# A minibinder against Methanoregula ribonuclease H

The target is ribonuclease H from Methanoregula: MLLSFMVMSGSHSEKSASPTLTVYTDGASRGNPGLAAYGFIFVRNNEIIFEEARTIGTATNNTAEYYAILSALKKATEFASESILVYSDSELVIKQINNQYRITKPHLAQLRAELALLEKNFTDLHFRNVPRENIFIRRCDELCNRALDRETEV

We start from this 89-residue minibinder: QPPQYFLKEEDKGRYLGIPERYGERFAALVEAVAGGSEEARAELRALFARIARETRPPDDDDDEAMSEEEDERMIEEMFEALIRQIRAQ

This is the structural model for those sequences.
């Protein structure tokens, strides 16, 4: 029996069968505008393999949502994955990225243009909206709140 | 792949992404305008306005709301910026 051969084939096949990096993002602000943060997590095989959150100074909620996606994609270039699926609970931002809503604010248009440049680093990249009740979105929200709480400590 | 344009005007930028269902027609009209067709320019203006109205975002408390008058002015400004960019290439 070639058990070691089967194990090698299985492991190799499993890695090939799960090339997709799933990204969950959230932006938050305390006030609109107000003290803001982004948070994101990377998920593979239903497990969190990376997470990050940072404050970004004073911003609107939509700006924070764009920052979360931009920061996540910058980090994603460090992961060996050619297929990326990005989730956000912001219907506005996702529809703007997918050309379903026109962008009327110049500062958001600038962020969208920066995103378009980052998109060129990826072969298979998609953006989808998910409900805020999604468990991974809730984790991103928790990360944002932790970052914001640390920033307001005396 | 639907056409996308970053339209720089003065010290600000505008971003225009074309919905996939209009992509081929929009791109063909842009090419014809680049070739000097005034008929294509008129058709592109009509298509641009249609897209802009169909893709108008809902008012959002996150940012300042835009009146209908302000939005129509923006649409015209974006179209003229697009034409300038097409003809400069």
């Amino acid at each position: 029996m070639l058990l070691s051969f089967m194990v090698m084939s299985g492991s190799h096949s499993e890695k090939s069968a799960s090339p997709t990096l799933t990204v969950y993002t959230d932006g938050a602000s305390r006030g609109n505008p107000g003290l803001a943060a982004y948070g994101f997590i990377f998920v593979r095989n239903n497990e969190i393999i990376f997470e990050e959150a940072r404050t970004i100074g004073t911003a609107t909620n939509n700006t924070a949502e764009y920052y979360a996606i931009l920061s996540a994609l910058k980090k994603a270039t460090e992961f060996a994955s050619e297929s990326i699926l990005v989730y956000s609970d912001s219907e506005l931002v996702i529809k703007q990225i997918n050309n379903q809503y026109r962008i009327t604010k110049p500062h958001l248009a600038q962020l969208r243009a920066e995103l378009a440049l980052l998109e060129k680093n990826f072969t298979d990249l998609h953006f989808r909206n998910v409900p805020r009740e999604n468990i991974f979105i809730r984790r991103c929200d928790e990360l944002c709140n932790r970052a914001l709480d640390r920033e307001t400590e005396v | 792949q639907p056409p996308q344009y970053f339209l720089k005007e003065e010290d600000k930028g505008r971003y225009l992404g074309i919905p996939e269902r209009y992509g081929e027609r929009f791109a063909a009209l842009v090419e014809a305008v680049a070739g000097g067709s005034e008929e294509a320019r008129a058709e592109l203006r009509a298509l641009f306005a249609r897209i802009a109205r169909e893709t108008r975002p809902p008012d959002d408390d996150d940012d300042e709301a835009m009146s209908e008058e302000e939005d129509e002015r923006m649409i015209e400004e974006m179209f003229e910026a697009l034409i300038r960019q097409i003809r400069a290439q």

All structures and outcomes here are computed, not measured.

The binder's strands lay F6 and Y15 against the target helix bearing A109, R112 and A113. Binder A52, T55 and D71 gather around R102 in a target loop, while an acidic binder loop reaches target N62 and K105. Each variant is compared with the baseline, the best design so far. Swaps always refer to the binder.

## The acidic loop and the strands

Q: After P19L/D60E, is the binder predicted to bind more or less avidly?

A: Far less avidly, it seems. Both sit in loops: P19 grazes target N99, and D60 hydrogen-bonds to target N62. The variant cannot be placed confidently, so its contacts offer no explanation.

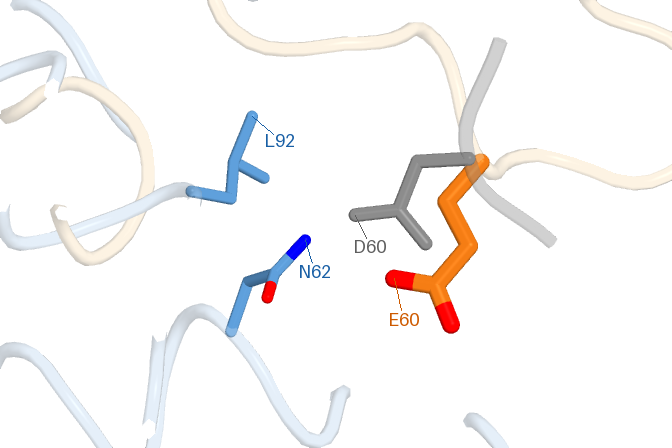
D60E on the earlier pose near target N62 and L92, with the old side chain gray, the new orange and target residues blue. The close-ups each come from a single predicted structure, whose polar contacts are dashed; only those that persist from model to model count as bonds in the text.

Q: Say we engineer F6Y/D61E. Predicted gain, loss, or no real change?

A: A gain. Y6, in the first strand, keeps the contact with target A113. Loop residue D61 only brushes the target, whereas the longer E61 hydrogen-bonds to target Q96 and T104 and nestles against I103, K105 and L108. That reach may outweigh the hydrogen bonds lost by binder D60 and D62. Both swaps enter the baseline.

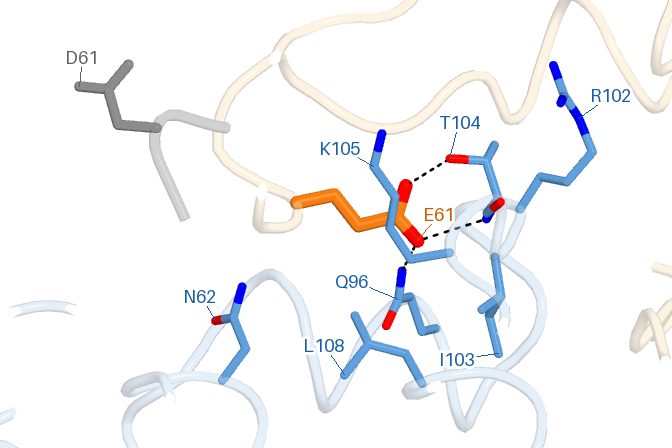
D61E on the new pose, near target Q96, I103, T104 and K105.

Q: If we make Y6W/Y15R, do we lose predicted affinity?

A: Yes, a great deal. W6 loses its hold on target A113. In the second strand, R15 gains a backbone hydrogen bond to target I103 but gives up tyrosine's packing on A109, R112 and A113. Its positive charge near R112 probably hurts too.

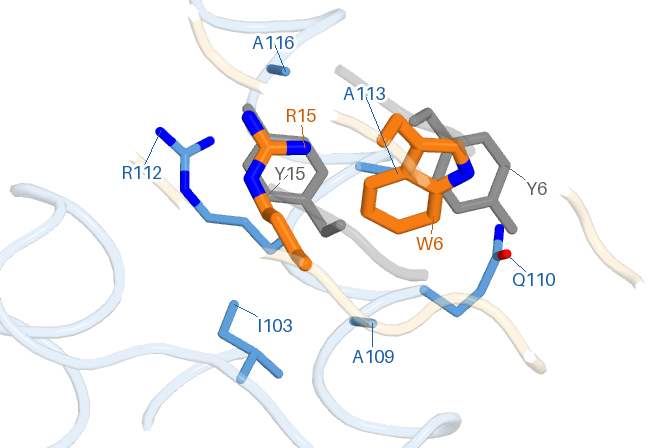
Y15R and Y6W near target I103, R112 and A113.

Q: Is Y6H/A52V modelled to bind more tightly than the baseline?

A: No, much more weakly. The pose shifts, and H6 meets target M6 instead of A113. V52, in the second helix, keeps alanine's contacts with target R102, which makes position 6 the likelier cause, though neither swap is isolated.

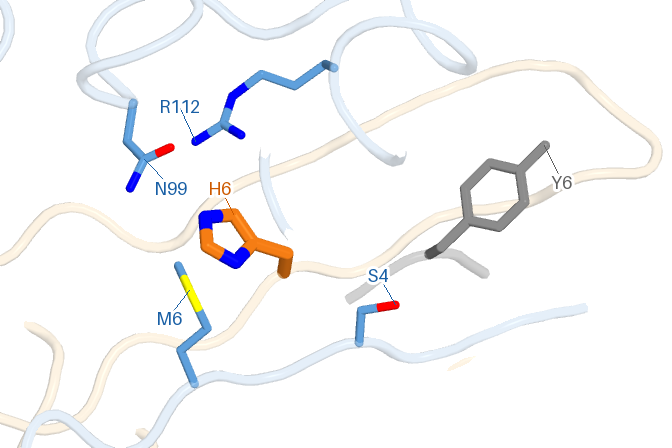
Y6H on the new pose, near target S4 and M6.

## The second helix and the first strand

Q: What does A52E/T55W do to predicted binding?

A: It weakens it sharply. Both original helix residues hydrogen-bond to target R102, and T55 also fits against Q100 and Y101. No reliable pose emerges for the variant; perhaps the larger side chains crowd this close approach.

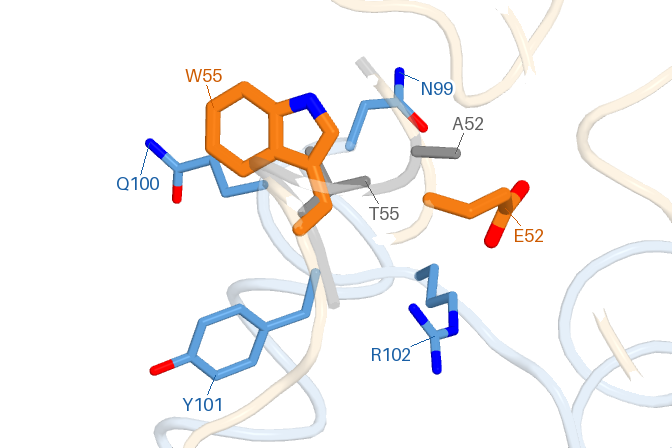
T55W and A52E near target Q100, Y101 and R102.

Q: Would K8Y/D63N be expected to lose grip on the target?

A: No, its predicted grip tightens. K8, in the first strand, has no lasting contact, but Y8 lies against target A109, Q110 and A113, where small alanines plausibly leave room for a ring. Loop position 63 stays marginal. As the pose shifts, binder Y6 moves to target A116 and Y15 gains a backbone hydrogen bond to target I103. Both swaps are carried forward.

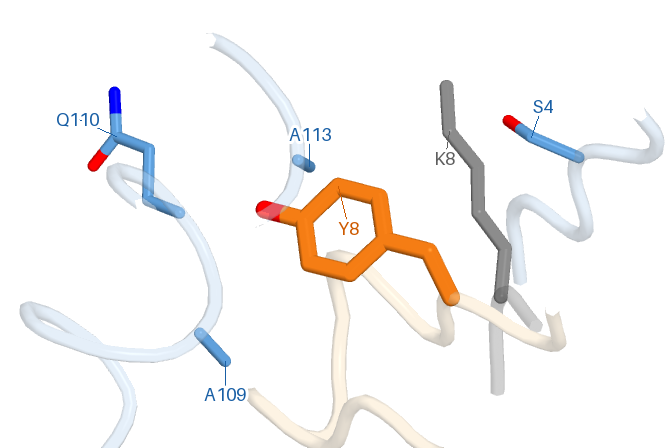
K8Y on the new pose, near target A109, Q110 and A113.

Q: After P2R/Y8F, is the computed binding more or less avid?

A: Much less avid, apparently. Position 2, in the opening loop, makes no steady contact either way. F8 lacks only tyrosine's hydroxyl, yet comes off the target helix as the pose shifts. A ring alone may not suffice, although the contacts reveal no role for the hydroxyl.

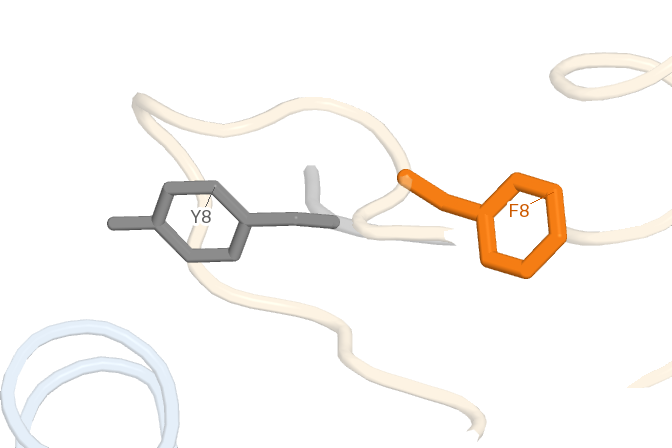
Y8F on the new pose, with no target residue close enough to draw.

Q: Suppose we introduce T55P/L82F. Gain, loss, or no real change in the model?

A: A loss. P55 keeps the backbone hydrogen bond to target R102 but no longer packs against it or Q100, perhaps because proline fits this helix position poorly. In the third helix, F82 trades target F5 for L3.

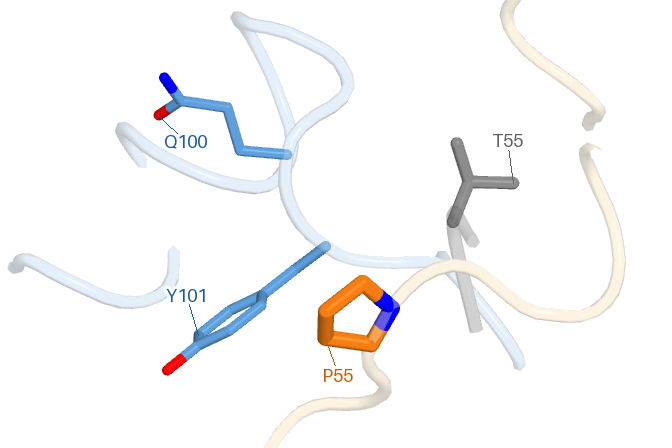
T55P on the new pose, near target Q100 and Y101.

## Around the target's R102 loop and N-terminus

Q: With Q1S/P58Y, does predicted affinity fall?

A: No, it stays about level. Shortening the binder's first residue drops a contact with target S11. Loop residue Y58 keeps proline's contact with target Y101 and adds L92, while binder D62 gains a salt bridge to target K105. Extra contacts need not bring a gain, and the baseline stands.

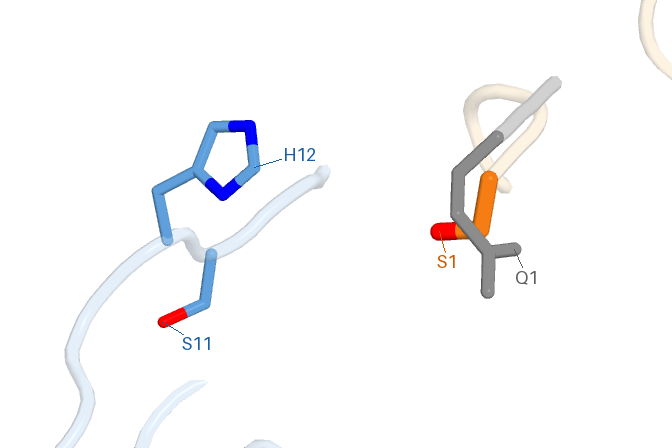
Q1S near target S11 and H12.

Q: Does Y15T/D62S bind more tightly than the baseline in the prediction?

A: No, far more weakly. T15 keeps its contacts with target I103 but is too short to cover A109, R112 and A113. Loop residue S62 loses the backbone hydrogen bond to target K105. Like R15 earlier, T15 suggests that backbone pairing cannot replace the ring.

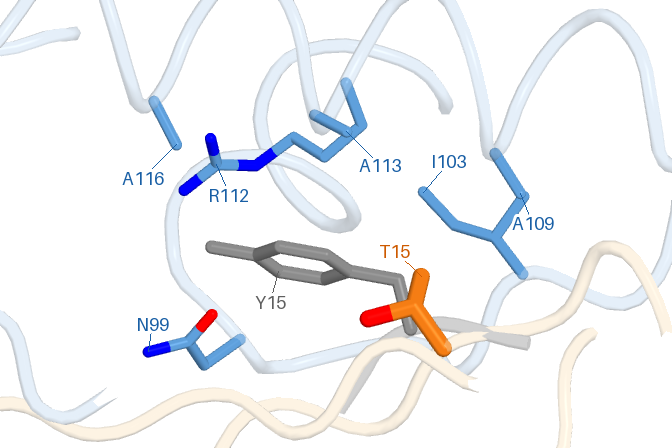
Y15T near target I103, A109, R112 and A113.

Q: What is D71V/I75V expected to do to binding?

A: Weaken it. Both lie in the third helix. Uncharged valine cannot keep D71's salt bridge to target R102, and V75 loses isoleucine's faint touch on the same arginine. The missing charge pair is the likelier cost.

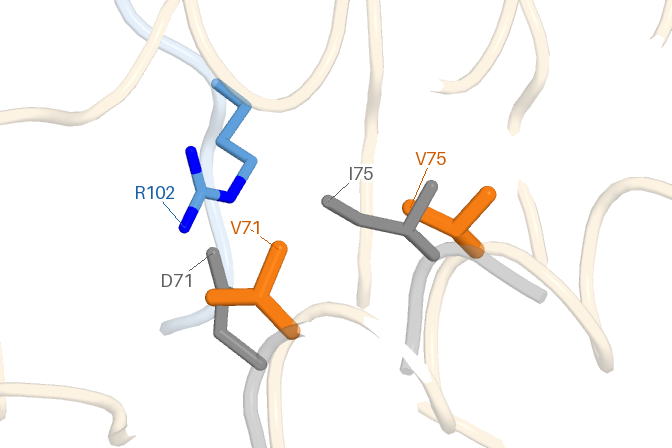
D71V and I75V near target R102.

Q: If L7F/E9D were made, would its modelled grip loosen?

A: No, it stays about the same. These first-strand positions only skim the target's N-terminus before and after, 7 at S4 and 9 around M1, so there is probably little at stake. Neither swap is kept.

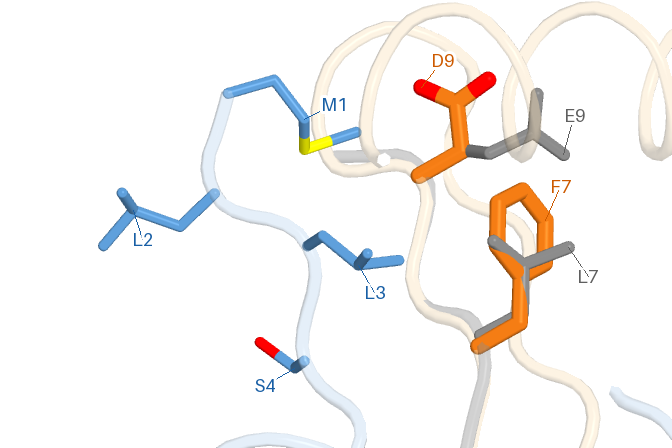
E9D and L7F near target M1, L2, L3 and S4.

Q: After D11R/R56W, should we predict more or less avid binding?

A: Less avid, it seems. Both are loop positions. W56 removes a positive charge near target R102, which might sound helpful, but makes only glancing contact, and R11 loses aspartate's contact with target M1. These changes do not clearly explain the loss.

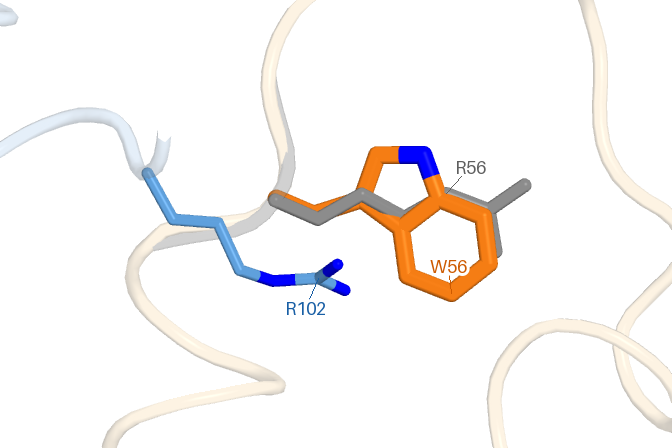
R56W near target R102.

## The strands against the target helix

Q: Say we build Y8V/Q85F. Is the forecast a gain, a loss, or no real change?

A: A large loss. The short V8 loses target A109 and Q110 and hardly reaches A113. In the third helix, F85 keeps target F5 but lets go of L3. Uncovering the target helix is probably the greater cost.

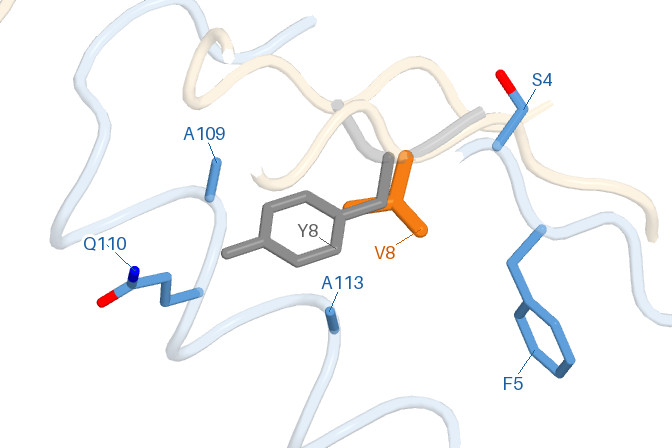
Y8V near target A109, Q110 and A113.

Q: If we make G13M/R14F, does computed affinity drop?

A: Yes, steeply. These second-strand positions originally just brush the target. M13 now rests on target A109 and Q110, and F14 on T104, but the pose shifts and binder Y8 loses those same two helix residues. Methionine seems to compete with tyrosine for the surface.

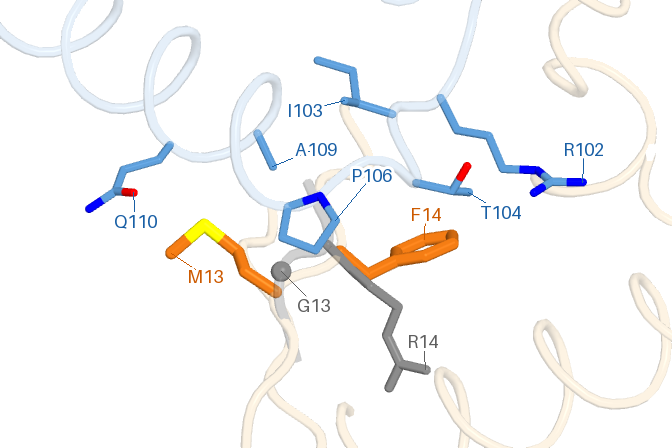
G13M and R14F on the new pose, near target T104, A109 and Q110.

Q: Is G13W/D71Q predicted to bind more tightly than the baseline?

A: No, much more weakly. W13 only grazes target K105, P106 and A109, yet the pose again shifts and binder Y8 again loses target A109 and Q110. Glycine's smallness may be what lets the strand sit close. Q71 also reduces the salt bridge with target R102 to a hydrogen bond.

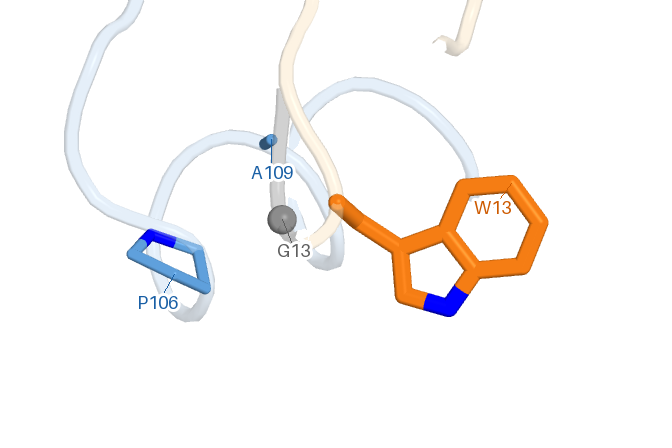
G13W on the new pose, near target P106 and A109.

Q: What does Y8L/I75T do to modelled binding?

A: It weakens it greatly. The binder adopts a different pose, with L8 off the target helix and T75 no longer touching target R102. Hydrophobicity alone does not appear to substitute for tyrosine at position 8.

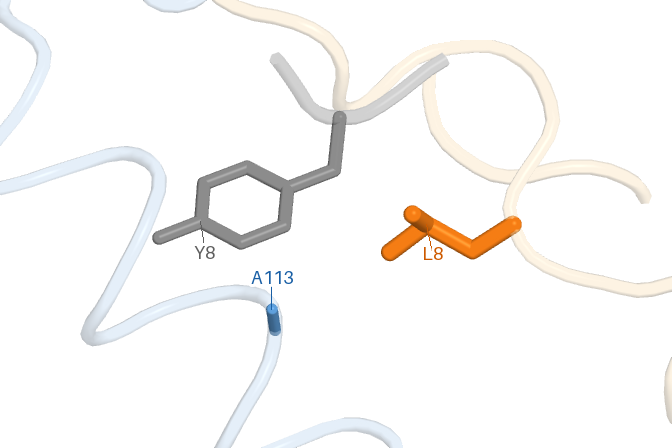
Y8L on the new pose, near target A113.

## What the target wants

The best design carries F6Y/K8Y/D61E/D63N and is predicted to bind far better than the start, with a confidently modelled interface: QPPQYYLYEEDKGRYLGIPERYGERFAALVEAVAGGSEEARAELRALFARIARETRPPDDEDNEAMSEEEDERMIEEMFEALIRQIRAQ

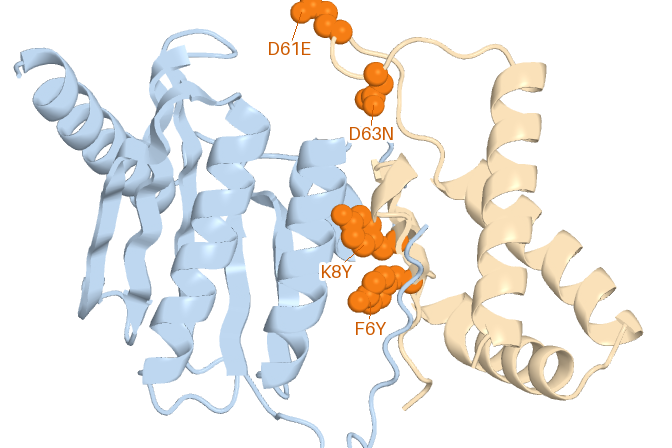
The final complex, target pale blue and binder pale orange, with side chains changed from the start as orange spheres.

The predictions favor tyrosines at binder positions 8 and 15, covering the target helix around A109 and A113, with Y6 alongside on A116. Around target R102, they favor compact A52 and T55 making backbone hydrogen bonds, and D71 supplying a negative charge. E61 arrives with a predicted gain, but its contacts do not persist in the final model, so its role is uncertain.

They disfavor bulk at binder position 13, arginine or threonine at 15, tryptophan or histidine at 6, and a neutral residue at 71. At position 8, phenylalanine, valine and leucine all fall short of tyrosine. Positions 1, 7, 9 and 58 look more forgiving. Because every swap comes paired with another, these preferences remain inferences.